The target was a STAS domain-containing protein, possibly represented here by only one of its domains. Its site was mostly helical, with adjoining loops, and presented hydrophobic side chains alongside charged and polar ones.

Target sequence: MAAIALPENLDLKAAAPLKAALVERRGAAIEIEADKVRRLGGLCLQVLLAGRKAWEQDGQVFSIKGPSEAFVETIRLFGAEGALLSAEFQGAES

Starting minibinder, 66 residues: SDNDEKAWKVIKKMLLKIAKEAGLDYEKAKRRIKKLWEKKKGEFDSSKPPEEIAAEFHEKTGILLQ

Co-folded model of the target and the binder:
Amino acid sequence: MAAIALPENLDLKAAAPLKAALVERRGAAIEIEADKVRRLGGLCLQVLLAGRKAWEQDGQVFSIKGPSEAFVETIRLFGAEGALLSAEFQGAES
Amino acid sequence: SDNDEKAWKVIKKMLLKIAKEAGLDYEKAKRRIKKLWEKKKGEFDSSKPPEEIAAEFHEKTGILLQ
């Protein structure tokens, strides 16, 4: 099982390294550690959503583990909770 | 203010691009982010150019529209 630890700032500069990290690990189940995220940008969100779709096409598990409050809040603002968050984070309107 | 309205237009353009490229529901995201914008816009200097107001919203909320 592969893993990626997301940095605090998922900004424009983080998008290419994130994509590269996903490409390197394709072909196995993956856990994305999102516990330290403080800022999530639109381009990195696109990279994560594309990655999730790629893993789904492969029939491999793609999971976000321990998402920070900032990560969850941003994902919900963009309406991406159904695609990226486990059910326990989707139904809580806070 | 007129600059606040123009700043919101800049934010909407960025959001539309993100939503289209990521396959998200633009109208849902727009409604949610509009509520945050309305809550926060009083914290910005509305005499600034719209692009600067939008950038400040980005910086203060952690929503990186890039």

At the outset, binder residues Leu15, Ile18, Leu24, Ala29, Ile33 and Ile63 gathered around target Phe78, while binder Arg32 and Glu59 formed salt bridges with target Glu81 and Arg39, respectively. All structures and outcomes described here were a model's predictions, and none was measured in a laboratory.

## Mutant 1: positions 21 and 64

Asparagine in place of Glu21, with lysine in place of Leu64, gave a predicted impairment in binding. The shorter asparagine lost the hydrogen bond to target Gln46, and lysine gave up leucine's packing against target Asp11 and the Arg39 to Gly41 loop. Either loss could have been responsible.

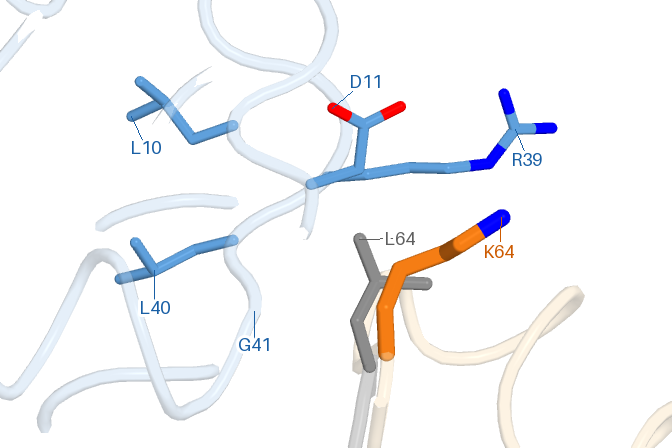
Lysine (new side chain, orange) in place of Leu64 (old, gray), with target residues in blue, including Asp11, Arg39 and Leu40. Here and below, any dashes link polar atoms that lie close in one sampled model; the text counts only contacts that most of the models share.

## Mutant 2: positions 58 and 63

For phenylalanine in place of His58 and glutamate in place of Ile63, the model expected binding to rise. The binder shifted on the site. Whereas histidine had only grazed target Arg39, phenylalanine lay against target Phe78 and made a backbone hydrogen bond with target Gly42. Position 63 left target Leu77 and Phe78 for a salt bridge with Arg39. Both new residues suited their partners chemically, although their contributions could not be separated. This mutant became the running best.

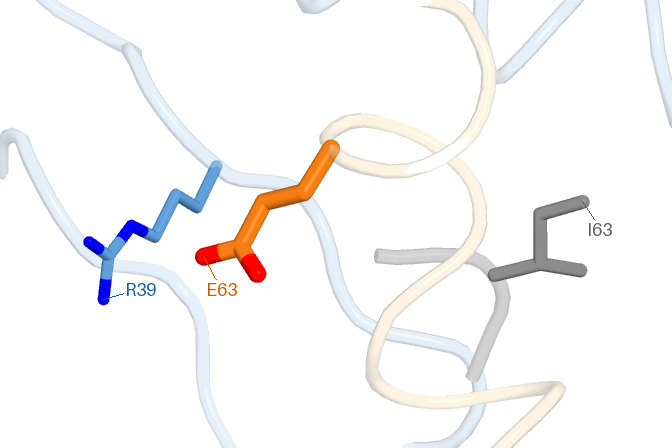
Glutamate in place of Ile63 near target Arg39, with the old binder laid onto the new pose.

## Mutant 3: positions 22 and 59

Carrying leucine in place of Ala22 and aspartate in place of Glu59, the binder was essentially unchanged in predicted binding. Leucine reached beyond target Leu49 to Gln46 and Ala50. Aspartate lost glutamate's packing and hydrogen-bonded to the target backbone at Leu12 instead of Leu43. Gains and losses may have cancelled, and neither change was kept.

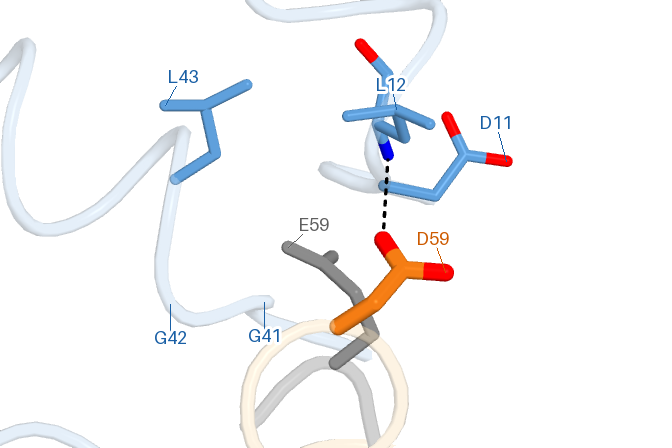
Aspartate in place of Glu59, with target Leu12, Gly41 and Leu43.

## Mutant 4: position 32

The computed effect of tyrosine in place of Arg32, judged against the running best, was a large reduction in binding. Arginine had paired with target Glu81, hydrogen-bonded to the Arg76 backbone and rested on Leu77. The mutant could not be placed reliably, plausibly because a rigid, neutral ring could not replace that flexible, charged anchor.

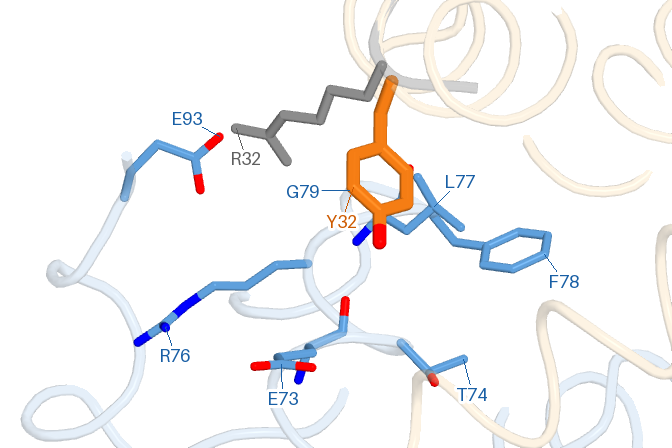
Tyrosine in place of Arg32, laid onto the earlier pose, with target Arg76 and Leu77.

## Mutant 5: position 24

Histidine in place of Leu24 was modelled as a probable impairment. This binder loop position exchanged contacts with target Leu49 and Ala80 for packing and a hydrogen bond at the backbone of Gly79. The polar bond apparently did not repay the lost hydrophobic contact.

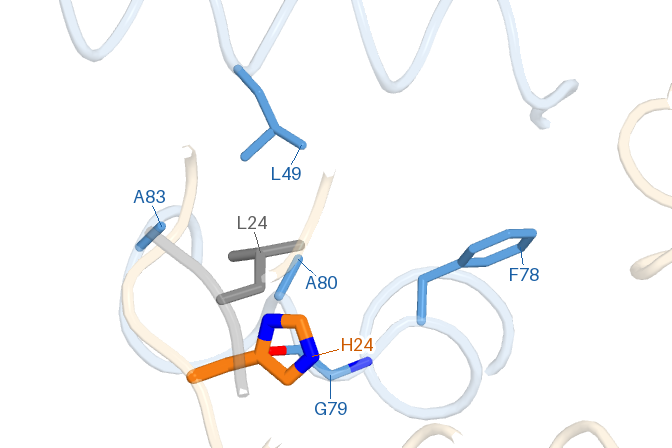
Histidine in place of Leu24, with target Leu49, Gly79 and Ala80.

## Mutant 6: position 36

With isoleucine in place of Leu36, binding was expected to fall sharply. Both isomers touched target Leu77 from the second helix, but binder Arg32 lost its salt bridge and binder Leu24 lost target Leu49. Branching nearer the backbone may have disturbed the helix's fit, though the local contact did not explain so large an effect.

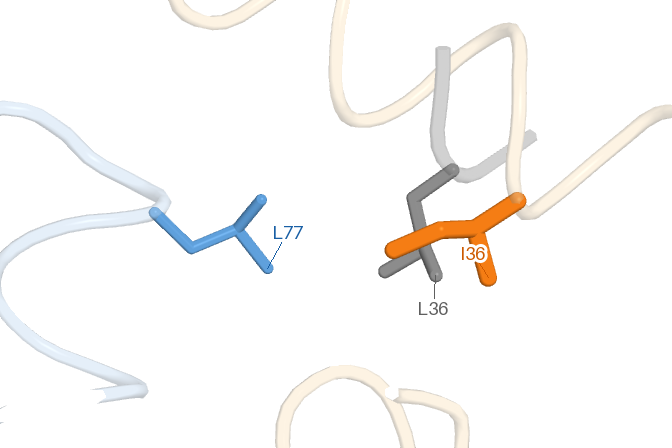
Isoleucine in place of Leu36, with target Leu77.

## Mutant 7: positions 22 and 29

Bearing phenylalanine in place of Ala22 and methionine in place of Ala29, the binder improved on the running best in predicted binding. From the first helix, phenylalanine covered target Ala50 as well as Leu49, while methionine maintained the contact with target Phe78. The larger hydrophobic side chains probably filled space that alanine had left open. Neither was tested alone, and both were carried forward.

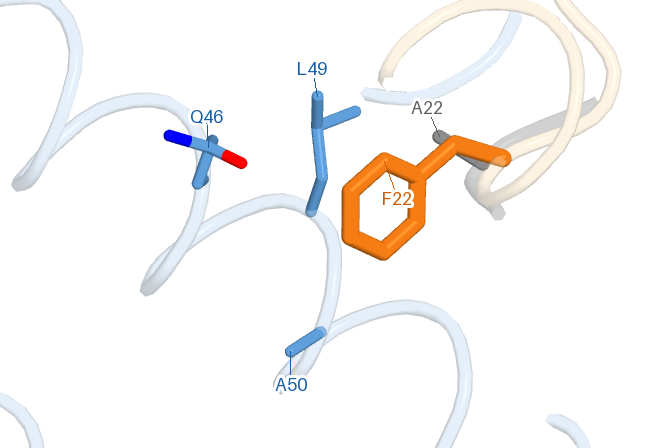
Phenylalanine in place of Ala22, with target Gln46, Leu49 and Ala50.

## Mutant 8: positions 15 and 29

The predicted effect of arginine in place of Leu15 and leucine in place of Met29 was a severe reduction in binding. Both former residues had met target Phe78, and the mutant yielded no dependable bound arrangement. A charge beside that ring was a plausible cause, as was the branched shape at position 29.

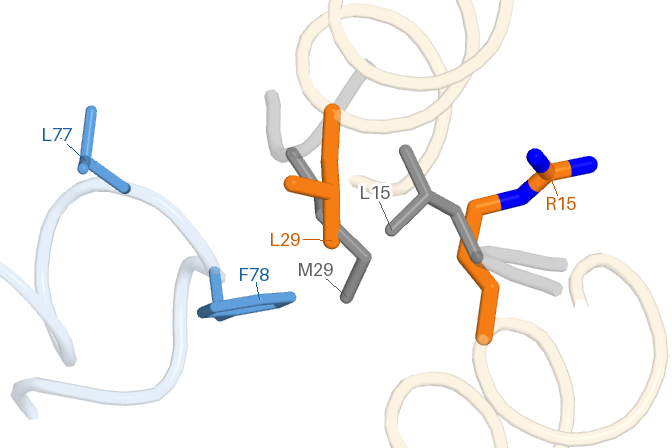
Leucine in place of Met29 and arginine in place of Leu15, with target Leu77 and Phe78.

## Mutant 9: positions 15 and 22

Isoleucine in place of Leu15, with asparagine in place of Phe22, amounted to a predicted impairment. Isoleucine no longer held steadily to target Phe78, and the smaller, polar asparagine retained target Leu49 but not Ala50. The first helix thus seemed to lose hydrophobic coverage at two points.

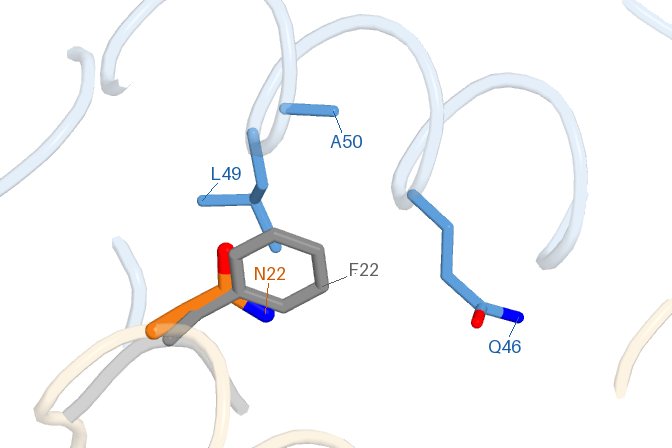
Asparagine in place of Phe22, with target Gln46, Leu49 and Ala50.

## Mutant 10: positions 22 and 58

For leucine in place of Phe22 and threonine in place of Phe58, the model expected a steep fall in binding. Leucine still lay against the target helix around Leu49, but threonine kept none of phenylalanine's contacts with target Gly42, Gln46 and Phe78. Since mutant 3 had tolerated leucine at position 22, position 58 was the likelier cause.

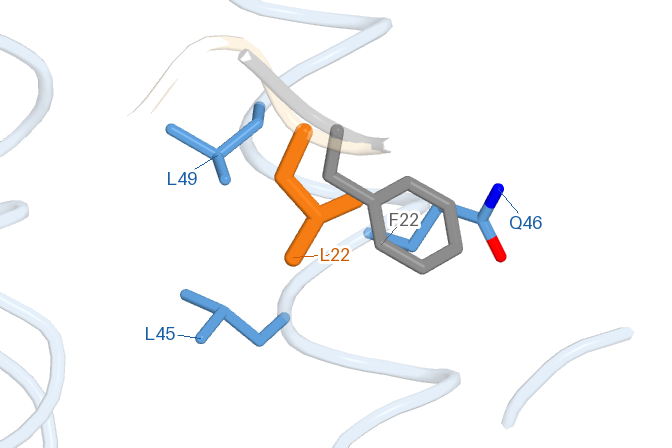
Leucine in place of Phe22 near target Leu45, Gln46 and Leu49, with the old binder laid onto the new pose.

## Mutant 11: positions 36 and 59

Carrying aspartate in place of Leu36 and leucine in place of Glu59, the binder was greatly impaired in modelled binding. Aspartate set a charge against hydrophobic target Leu77, and leucine could not hydrogen-bond to the backbone of target Leu43. Binder Glu63 also lost its salt bridge. Both reversals of polarity may have contributed.

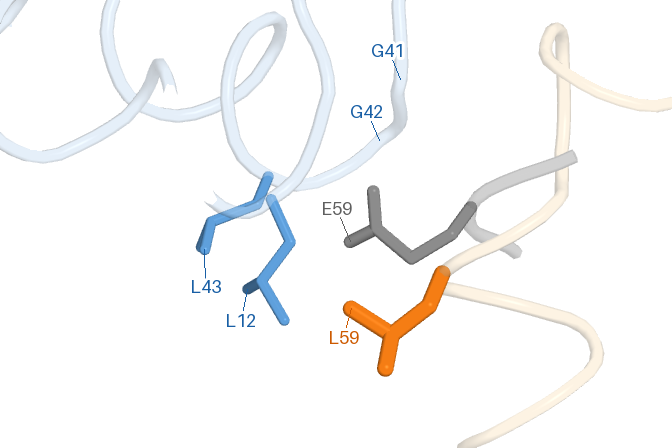
Leucine in place of Glu59, with target Leu12, Gly41 and Leu43.

## Mutant 12: positions 24 and 65

The effect of serine in place of Leu24 and asparagine in place of Leu65 was a large reduction in computed binding. Position 24 moved from target Ala80 to Gly79, and position 65 from target Glu73 to Leu77, while binder Phe58 lost its backbone hydrogen bond. The polar replacements presumably packed less well than the leucines.

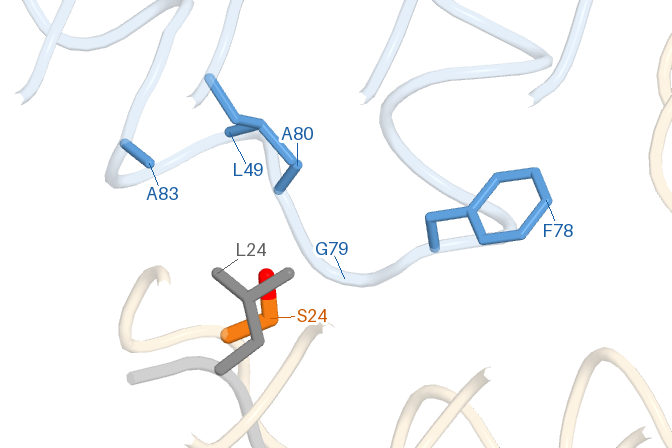
Serine in place of Leu24, with target Gly79 and Ala80.

## Mutant 13: positions 24 and 29

Isoleucine in place of Leu24, with tryptophan in place of Met29, produced a severe predicted impairment. The former residues had touched target Ala80 and Phe78, respectively. Tryptophan may have been too bulky, but the mutant's placement was too uncertain for contacts to supply an explanation.

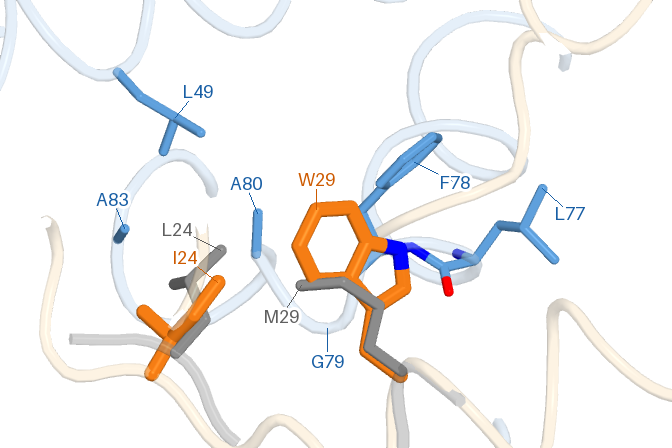
Isoleucine in place of Leu24 and tryptophan in place of Met29, laid onto the earlier pose, with target Phe78 and Ala80.

## Mutant 14: position 59

For glutamine in place of Glu59, the model expected binding to hold. Glutamine stayed against target Leu12 but lost the Gly41 contact and the hydrogen bond to Leu43, while binder Gly62 gained a backbone bond with target Leu40. The negative charge therefore appeared dispensable, although the running best retained glutamate.

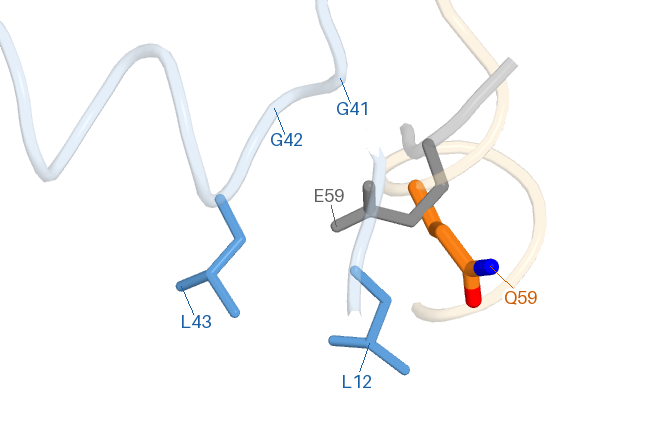
Glutamine in place of Glu59, with target Leu12, Gly41 and Leu43.

## Mutant 15: positions 22 and 33

With isoleucine in place of Phe22 and phenylalanine in place of Ile33, the binder fell far below the running best in predicted binding. Isoleucine traded target Ala50 for Gln46, and position 33 still met target Leu77 and Phe78. However, binder Leu15, Ile18 and Phe58 all lost interactions, suggesting that the new shapes displaced neighbouring parts of the interface.

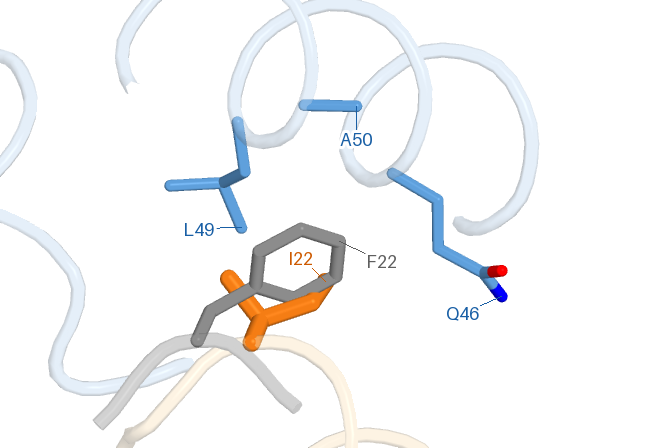
Isoleucine in place of Phe22, with target Gln46, Leu49 and Ala50.

## Mutant 16: positions 33 and 36

The modelled effect of valine in place of Ile33 and proline in place of Leu36 was a large reduction in binding. The binder shifted, both positions lost target Leu77, and position 33 also lost Phe78. Valine may have been too short, and proline, lacking a backbone amide hydrogen, may have distorted the second helix.

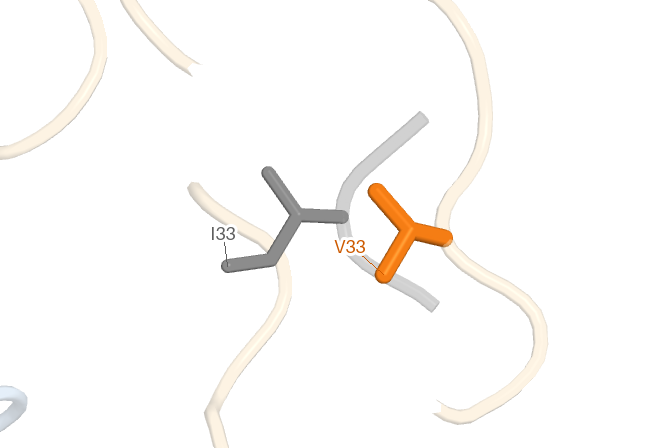
Valine in place of Ile33, with the old binder laid onto the new pose and no target residue near enough to draw.

## Mutant 17: position 61

Valine in place of Thr61 gave a predicted improvement in binding. Both residues lay against target Leu77 and Phe78 from the third helix. Valine resembles threonine in shape but has a methyl instead of a hydroxyl, so it probably avoided burying a polar group on a hydrophobic surface. The change was kept.

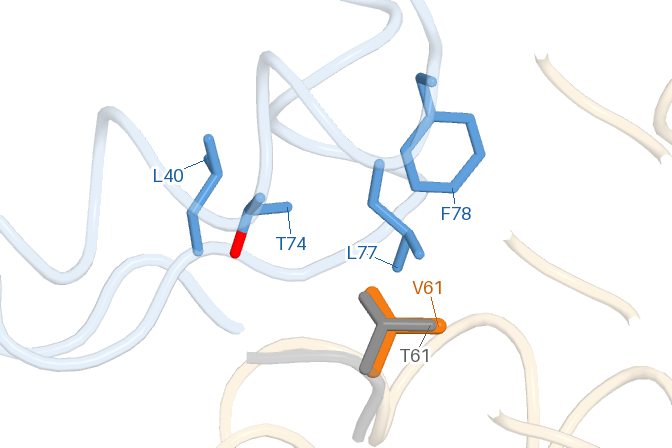
Valine in place of Thr61, with target Leu40, Thr74, Leu77 and Phe78.

## The resulting design and the target's preferences

Mutant 17 was the best design overall, with predicted binding far better than at the start. It had acquired Phe22, Met29, Phe58, Val61 and Glu63.

Final sequence: SDNDEKAWKVIKKMLLKIAKEFGLDYEKMKRRIKKLWEKKKGEFDSSKPPEEIAAEFFEKVGELLQ

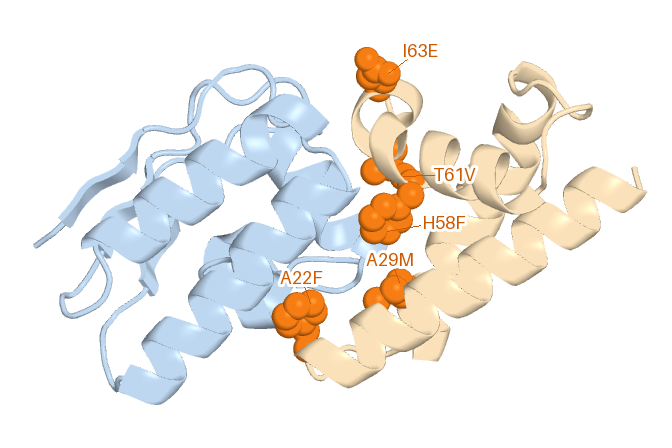
The whole final complex, with the target pale blue, the binder pale orange and the changed side chains as orange spheres.

The predictions favored a hydrophobic enclosure of target Leu77 and Phe78 by all three binder helices, through Leu15, Met29, Ile33, Phe58 and Val61. Of the accepted changes, only the nonpolar residue at position 61 was tested alone. Beside this core, the preferred design set aromatic Phe22 against target Leu49 and Ala50 and kept leucines at positions 24, 36 and 65, although Leu36 made no steady contact in the final model.

Charges were favored where the target offered a partner, with binder Arg32 opposite Glu81 and binder Glu63 opposite Arg39, whereas position 59 accepted either glutamate or glutamine. The predictions argued against polar or charged residues at the hydrophobic positions, bulky aromatics at 29 or 33, and proline in the second helix, though most of this evidence came from paired changes. Shape mattered as well as hydrophobicity, since even isoleucine in place of Leu36 was strongly disfavored.